User: A tryptophan sits among the aliphatic side chains of a mostly helical site on my target, an HTH luxR-type domain-containing protein from Pseudomonas. What does a nanobody need to bind there?

Target sequence: MYTASPTLLQPKTLPAKPHGYADTPHIPPKLSAKEQQILKWCAIGKSSWEIGRILNCSEAGVNYHFCNIRRKFGVSSRWLALVKALEMGIIHLEREAELHLSAGQKTR

Starting nanobody: QVQLVETGGGLVQPGGSLRLSCTASGFTVSSYIMTWYRQAPGKQRELVAVIQKRGDNTNYTDSVRGRFTISRDNTKNMVYLQMNSLKPEDTAVYYCNVPELKSWGQGTQVTVSS

The predicted pose of the binder on its target:
């Protein structure tokens, strides 16, 4: 009666990533649901003011969330954070109508 | 199906200019966020410029801000990178990329010799 040691399977390859991303060990940052929604509206081209109107919060509140998003990705701009989030599959581009349905079901 | 082809690279003196072109097929450039990256020898690829799918919202890494301009021509389904006031540190292979489609071109070499 012998038990064999577990065999460790190792992933062989990780995709190359552009220089300037955070020093994470290829683990994507975890974004809150609010942070993901804000990035999705940013991807459509909405400003912080417009996002605040859509999500029923202040422009300053939206900017605060972008600050946290930038920090989580280790980047200096929301555009760099947006590109990294798309590449990592954290968010996907949605049609504006579909995103409104998701946002419109939040509190007023 | 999705294909990106970069052209316009070359050898240029410091202070010179080049315009890179990215020809896209299999998708409409106006429907996606488009980017330019570069990779210098021995370095990781870095994001250079981004253009939103709507309007003229663009952004740049700090080292090129004010010198490089990303633009697109929706009628030709092309994206451009106008590079002015080139410096030796801009020497790299430049890539056009569509992040959501995980699609890359083969790149075009830019060499700025001092």
């Amino acid at each position: 009666m012998y038990t064999a040691s577990p065999t460790l399977l190792q992933p062989k390859t990780l995709p190359a990533k552009p220089h300037g991303y955070a020093d994470t060990p290829h683990i994507p940052p975890k974004l809150s649901a609010k942070e993901q929604q804000i990035l999705k509206w940013c991807a459509i081209g909405k400003s912080s003011w417009e996002i605040g109107r859509i999500l029923n919060c202040s422009e300053a509140g939206v900017n605060y969330h972008f600050c946290n998003i930038r920090r989580k990705f280790g980047v200096s701009s929301r555009w760099l954070a947006l590109v990294k989030a798309l590449e990592m599959g954290i968010i996907h581009l949605e049609r504006e109508a579909e995103l409104h349905l998701s946002a419109g079901q939040k509190t007023r | 199906q999705v294909q990106l082809v970069e052209t316009g690279g070359g050898l240029v003196q410091p202070g010179g200019s080049l315009r890179l072109s990215c020809t896209a097929s299999g998708f409409t450039v106006s429907s996606y966020i488009m980017t330019w990256y570069r990779q210098a020898p021995g370095k990781q690829r870095e994001l250079v410029a981004v253009i939103q799918k709507r309007g003229d919202n663009t952004n740049y890494t700090d080292s090129v801000r004010g010198r490089f301009t990303i633009s697109r021509d929706n009628t030709k389904n092309m994206v451009y990178l106008q590079m002015n006031s080139l410096k030796p540190e801009d020497t790299a292979v430049y890539y056009c990329n569509v992040p959501e489609l995980k699609s890359w071109g083969q790149g075009t070499q830019v060499t700025v010799s001092s």

Reply: The structures and outcomes I describe are a structural model's predictions, plausible but unverified. The tryptophan is target Trp79, and binder Gln52 and Asn59, both in CDR2, rest against it. Binder CDR1, CDR3 and framework residues also meet the target. Numbering is sequential along each chain, with no antibody scheme. The starting nanobody is the incumbent until a mutant outranks it.

User: Binder Gln52 also hydrogen-bonds to the backbone of target Cys42. Tell me what Gln52Ser does to affinity for the target.

Reply: It is predicted to raise it, so this mutant becomes the incumbent. Serine only grazes target Ala43, Ile44 and Gly45, but the nanobody repositions. Binder Lys53 gains hydrogen bonds to the backbones of target Ala43 and Glu94, and binder Glu100 meets target Leu86. The benefit probably comes from these contacts elsewhere.

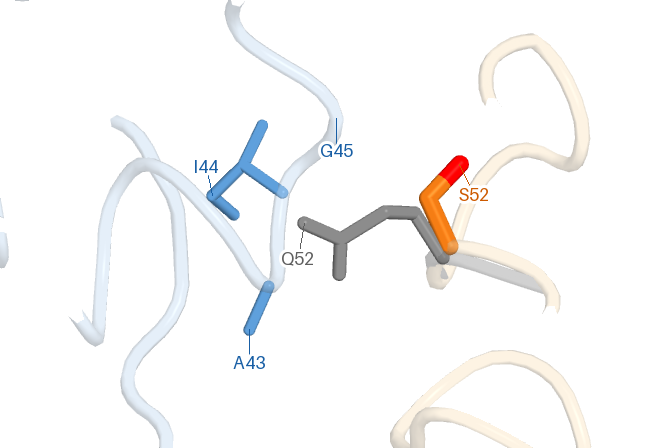
Gln52Ser beside target Ala43, Ile44 and Gly45, with the old binder overlaid on the new pose, the old side chain gray, the new one orange and target residues blue. Each close-up shows one of several predicted models, with close polar atoms joined by dashes; the description keeps to bonds found in a majority of the models.

User: Binder Ser52 has only those faint contacts. Is it true that Ser52Ala would leave binding unaffected?

Reply: Yes, predicted binding is essentially unaffected, and the incumbent stays. Alanine rests on target Trp79 in a shifted pose. The serine hydroxyl appears dispensable.

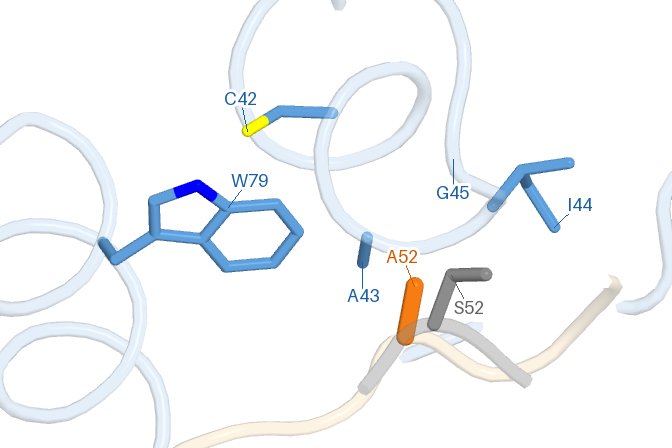
Ser52Ala with target Cys42 through Gly45 and Trp79.

User: In CDR3, binder Pro99 lies against target Val83 and Leu86. Does the Pro99Arg mutant lose affinity?

Reply: Yes, a great deal of predicted affinity is lost, so proline stays. The mutant cannot be placed reliably, leaving its contacts unknown. A long, charged side chain plausibly suits this hydrophobic patch poorly, and proline's ring may also hold the loop in shape.

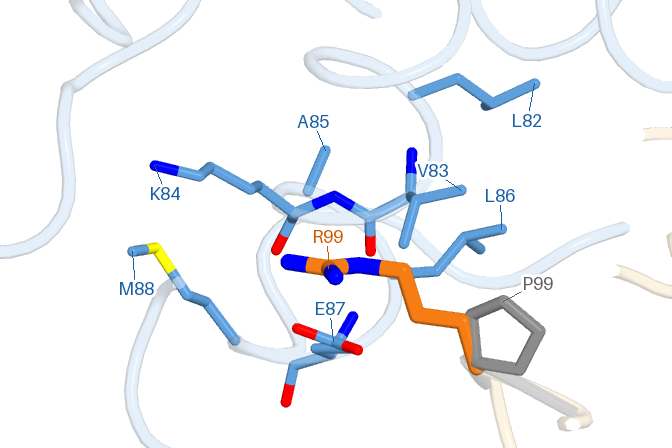
Pro99Arg overlaid on the earlier design's pose, with target Leu82 through Met88.

User: Binder Asp56 in CDR2 brushes target Ile44 and Gly45. Binder Glu100 in CDR3 contacts target Leu86, His92 and Leu93, hydrogen-bonding to His92 and the Leu93 backbone. Estimate whether Asp56Tyr with Glu100Trp improves, impairs, or maintains binding.

Reply: It likely impairs it severely, and neither edit is kept. No trustworthy pose emerges. Losing the glutamate's hydrogen bonds is a possible cause, but the two edits cannot be separated here.

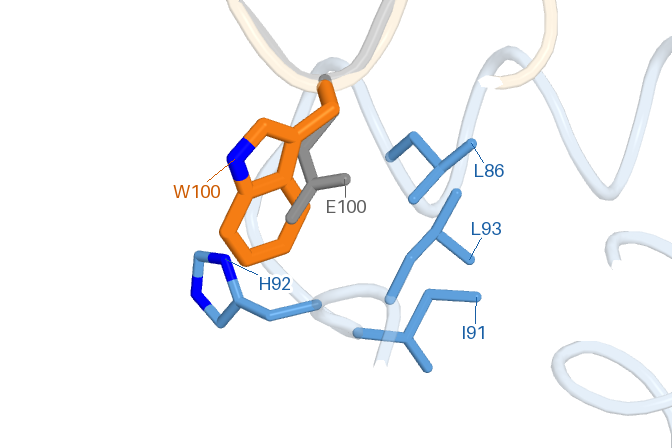
Glu100Trp overlaid on the earlier design's pose, with target Leu86, Ile91, His92 and Leu93.

User: Take binder Asp56 alone, at the fringe of target Ile44 and Gly45. Hypothetically, would Asp56Trp make binding worse or better?

Reply: Neither better nor worse, by prediction, so the incumbent stands. The pose moves and the tryptophan finds no lasting partner, which suggests that this position lies outside the working interface.

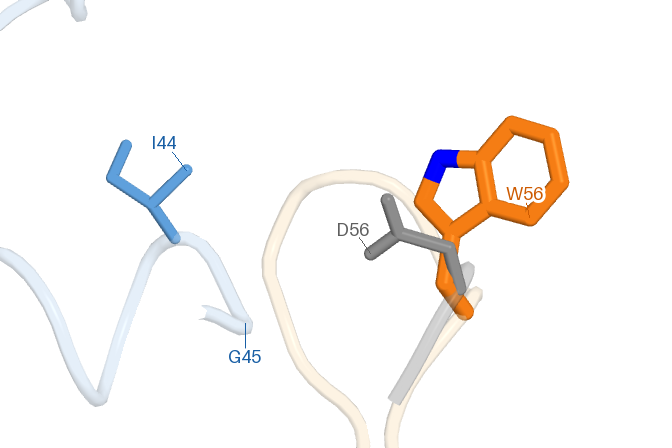
Asp56Trp with target Ile44 and Gly45.

User: Binder Lys53 in CDR2 pairs backbones with target Ala43, lies against target Ile44 and Leu93, and bonds to the target's Glu94 backbone. Does Lys53Ile reduce affinity?

Reply: No, computed affinity seems to increase, making this the incumbent. Isoleucine keeps the backbone pairing and nestles among target Ala43, Ile44 and Leu93. As the pose adjusts, binder Arg54 gains a backbone hydrogen bond with target Ile44, though binder Glu100 loses its bond to target His92. A branched hydrocarbon probably suits these nonpolar neighbours better than a charged chain.

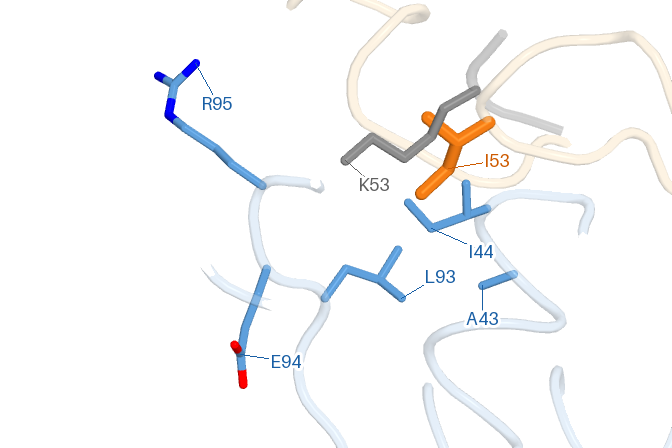
Lys53Ile with target Ala43, Ile44, Leu93, Glu94 and Arg95.

User: Binder Glu100 still touches target Leu86, His92 and Leu93, and bonds to the Leu93 backbone. Tell me what Glu100Ser does to affinity.

Reply: It lowers predicted affinity, so glutamate stays. Serine touches only target Leu86, and in the altered pose binder Arg54 loses its backbone bond to target Ile44. Serine is probably too short to reach the target's loop at Leu93.

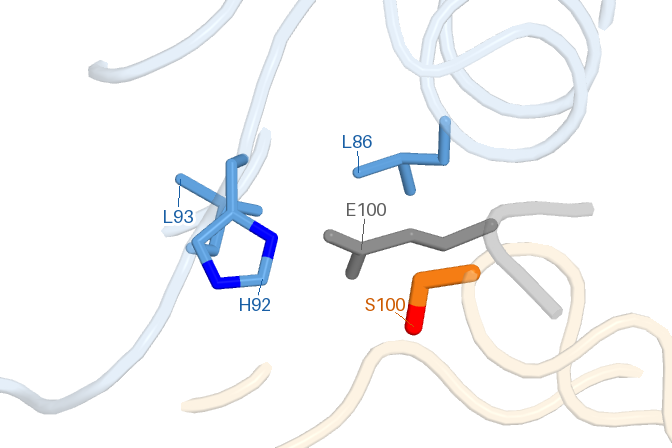
Glu100Ser with target Leu86, His92 and Leu93.

User: Binder Ile53 sits among target Ala43, Ile44 and Leu93. Is it true that Ile53Ala would leave binding unaffected?

Reply: No, modelled binding would drop sharply, and isoleucine is retained. Alanine hardly reaches target Ala43 and Leu93, and binder positions 53 and 54 both lose their backbone bonds to the target. The isoleucine's packing seems to support that pairing.

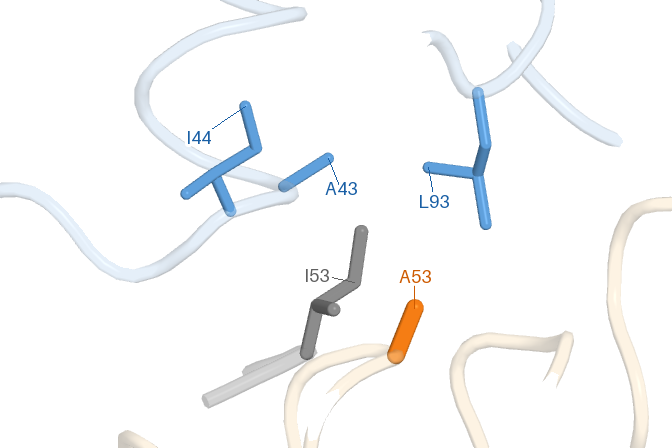
Ile53Ala with target Ala43, Ile44 and Leu93.

User: In this incumbent, binder Ser52 rests on target Trp79. Does the Ser52Met mutant lose affinity?

Reply: No, predicted affinity is preserved, though without a gain serine stays. Methionine reaches target Ala43, Gly45, Trp79 and Leu82, and binder Asn59 hydrogen-bonds to that tryptophan. However, binder Ile53 loses its packing against target Ala43 and Ile44, and binder Arg54 loses its backbone bond. The gains and losses apparently cancel.

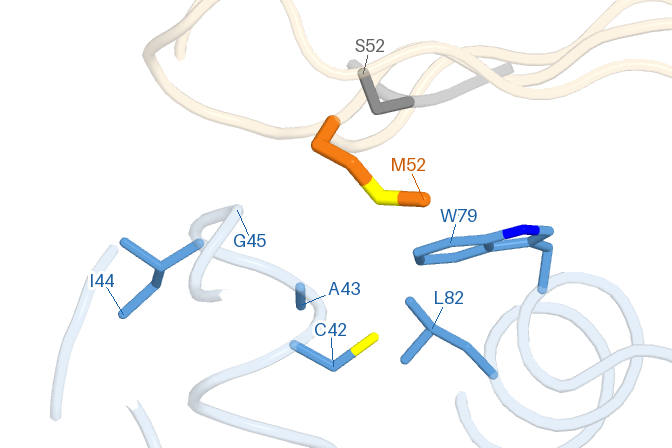
Ser52Met with target Cys42 through Gly45, Trp79 and Leu82.

User: For the same serine beside target Trp79, estimate whether Ser52Leu improves, impairs, or maintains binding.

Reply: It likely maintains it, leaving the incumbent in place. Leucine contacts target Ala43 and Trp79, with the same gain at binder Asn59 and the same losses at binder Ile53 and Arg54. Added bulk again seems to trade one set of contacts for another.

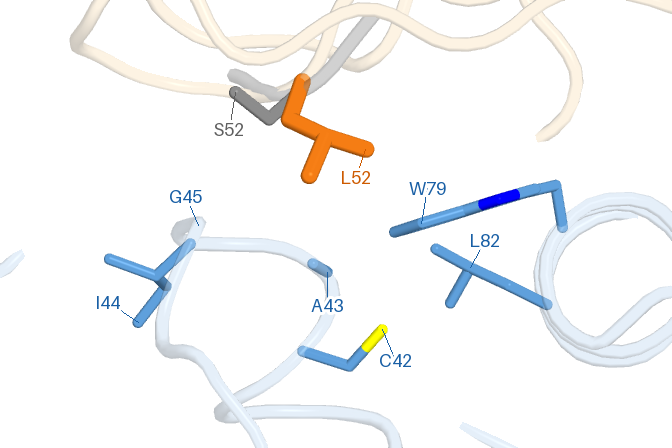
Ser52Leu with target Cys42 through Gly45, Trp79 and Leu82.

User: Binder Tyr32 in CDR1 skims target Leu93, while binder Pro99 sits on target Val83 and Leu86. Hypothetically, would Tyr32Trp with Pro99Tyr make binding worse or better?

Reply: Far worse, by prediction, and both edits are dropped. There is no dependable pose to explain why. Both mutants that replace the proline fare badly, which casts suspicion on its loss, but Tyr32Trp may contribute.

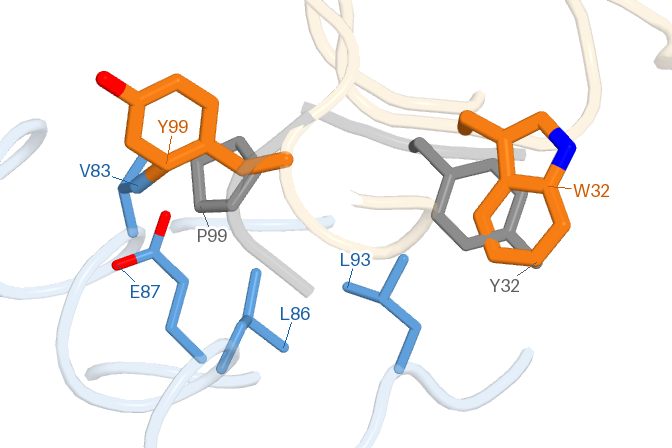
Pro99Tyr and Tyr32Trp with target Val83, Leu86, Glu87 and Leu93.

User: Binder Arg54 in CDR2 touches target Ile44 and pairs with its backbone, close to target Lys46. Does Arg54Asn reduce affinity?

Reply: No, modelled affinity seems to increase, and this mutant takes over as incumbent. Asparagine keeps both interactions with target Ile44 and adds a hydrogen bond to its backbone. The edit also removes a positive charge near target Lys46, so the new bond and reduced repulsion may both help.

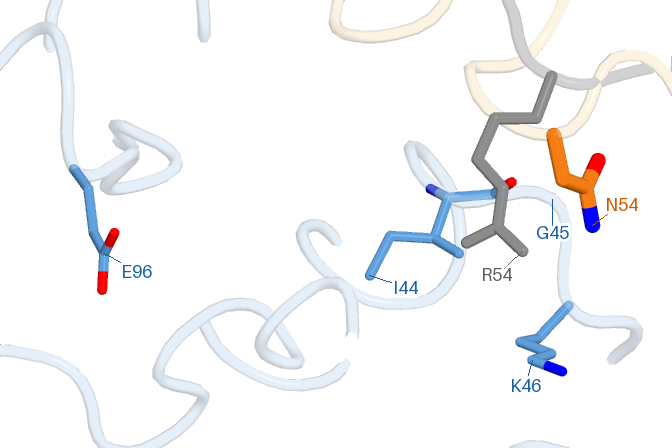
Arg54Asn with target Ile44, Gly45, Lys46 and Glu96.

User: Binder Asn97 in CDR3 makes glancing contact with target Glu87. Tell me what Asn97Thr does to affinity.

Reply: It leaves predicted affinity about unchanged, so the edit is not adopted. Threonine has no consistent target contact, although binder framework residue Tyr37 settles against target Val83. Neither side chain at position 97 seems to contribute much.

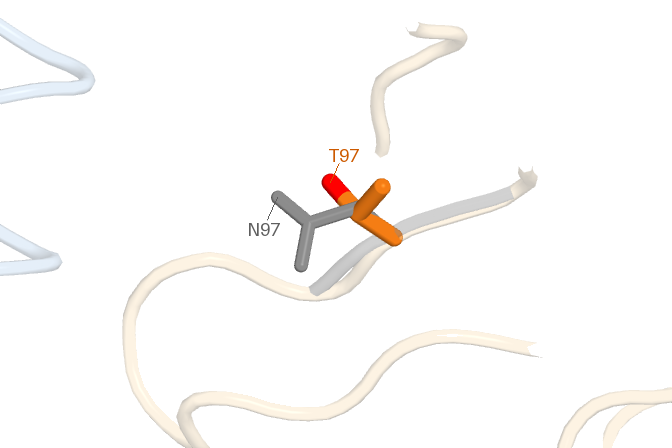
Asn97Thr with the old binder overlaid on the new pose and no target residue near enough to draw.

User: Binder Ile53 now leans on target Ala43 and Ile44, still pairing backbones with Ala43. Is it true that Ile53Tyr would leave binding unaffected?

Reply: No, binding is expected to drop steeply, and the incumbent holds. Tyrosine keeps that pairing and touches target Ile44 and Arg95, but binder Asn54 loses its hydrogen bonds to target Ile44, and binder Ile33 leaves target Leu82. The ring probably cannot fit without displacing its neighbours.

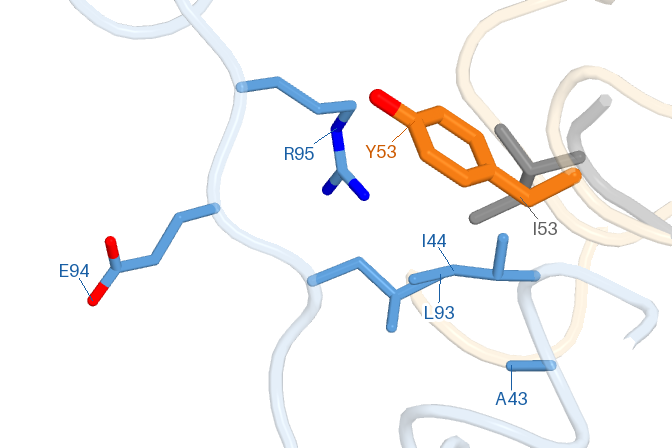
Ile53Tyr with target Ala43, Ile44 and Leu93 through Arg95, the old binder overlaid on the new pose.

User: Binder Ser31 in CDR1 has no stable partner on the target. Does the Ser31Ala mutant lose affinity?

Reply: No, computed affinity is preserved, and serine remains. The alanine's backbone hydrogen-bonds to target Arg95, but serine has the same backbone atoms, which may be why the swap offers no advantage.

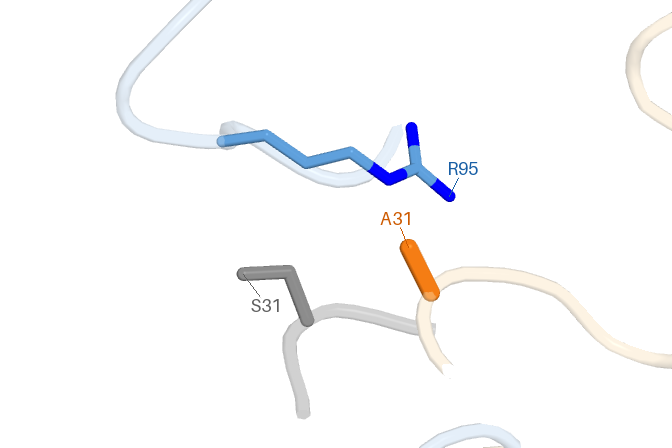
Ser31Ala with target Arg95.

User: Binder Ile33 in CDR1 contacts target Ala43, Leu82 and Leu86, and binder Asn57 in CDR2 touches target Trp79. Estimate whether Ile33Leu with Asn57Ser improves, impairs, or maintains binding.

Reply: It likely improves it, and both edits enter the incumbent. Leucine keeps the same partners in a shifted pose. Serine still touches target Trp79, and also lies against target Gly45 and hydrogen-bonds to its backbone. That bond could explain the predicted gain, as could a better fit for leucine, so neither edit can be credited alone.

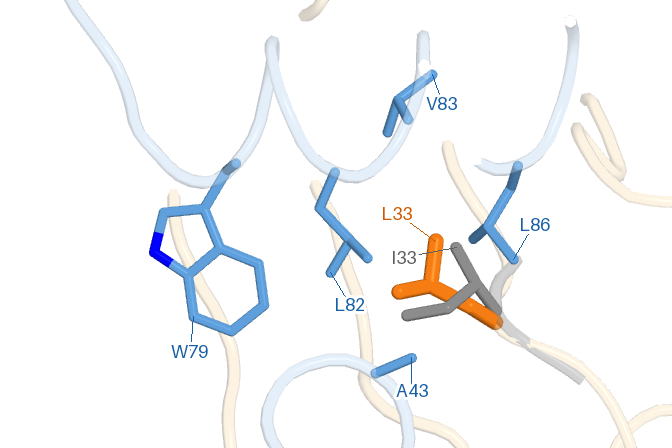
Ile33Leu with target Ala43, Trp79, Leu82, Val83 and Leu86.

User: Binder Ser52 now only skirts target Cys42 through Gly45. Hypothetically, would Ser52Met make this incumbent worse at binding or better?

Reply: Worse, in the prediction, so serine stays. Methionine again reaches target Ala43, Gly45, Trp79 and Leu82, and binder Asn59 again bonds to the tryptophan. This time binder Ser57 loses its packing against target Gly45 and Trp79. The two binder residues may compete for one surface, which would explain why a previously neutral edit now carries a cost.

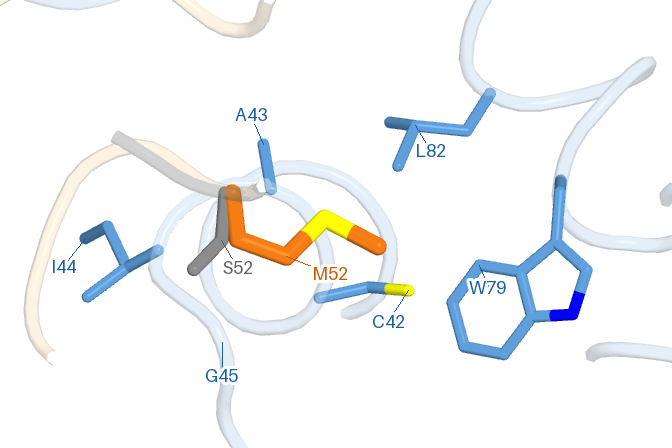
Ser52Met with target Cys42 through Gly45, Trp79 and Leu82, the old binder overlaid on the new pose.

User: Binder Asp56 just grazes target Gly45. Does Asp56Gly reduce affinity?

Reply: No, predicted affinity seems steady, and the incumbent is unchanged. Glycine makes no persistent target contact. With tryptophan also tolerated, side-chain size appears to matter little here.

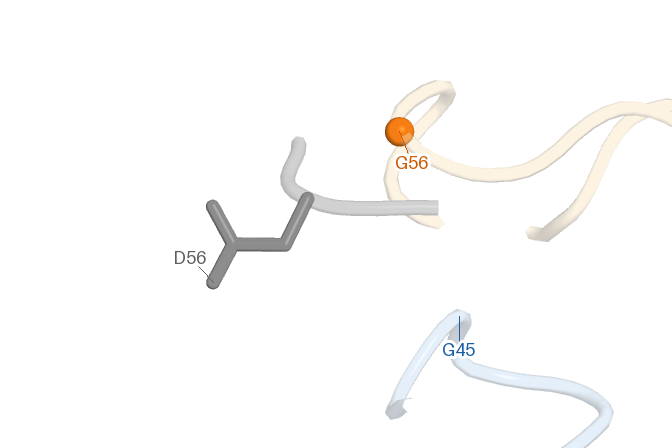
Asp56Gly with target Gly45.

User: Which design comes out best overall?

Reply: The incumbent carrying Ile33Leu, Gln52Ser, Lys53Ile, Arg54Asn and Asn57Ser. It is predicted to bind far better than the starting nanobody, and its interface is modelled with confidence.

Its sequence: QVQLVETGGGLVQPGGSLRLSCTASGFTVSSYLMTWYRQAPGKQRELVAVISINGDSTNYTDSVRGRFTISRDNTKNMVYLQMNSLKPEDTAVYYCNVPELKSWGQGTQVTVSS

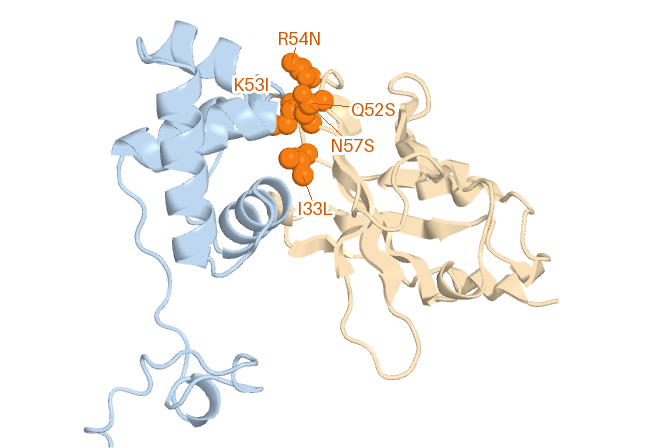
The whole final complex, with the target pale blue, the binder pale orange and side chains that differ from the start as orange spheres.

User: So what does this target want from a binder?

Reply: The predictions favor a CDR2 that hydrogen-bonds along the target backbone from Ala43 to Gly45. That means a branched aliphatic isoleucine at binder position 53 and a neutral, polar asparagine at 54. Serine at 57 continues the bonding, although its benefit is seen only together with leucine at 33, and a small residue at 52 seems to leave it room.

On the target's helical face, they favor nonpolar contact: binder Leu33 against target Leu82 and Leu86, binder Pro99 against target Val83, and binder Val50 and Leu47, both untested, against target Trp79 and Leu80 respectively. At binder position 100 they favor a long, acidic glutamate, which in the final model bonds to target His92 and the Leu93 backbone and forms a salt bridge with target Arg95.

They weigh against a tiny or aromatic side chain at binder position 53, positive charge near target Lys46, shortening binder Glu100, replacing binder Pro99 with something large, and bulk at binder position 52 once Leu33 and Ser57 are present. Binder positions 31, 56 and 97 tolerate the single edits tried, but offer no predicted gain.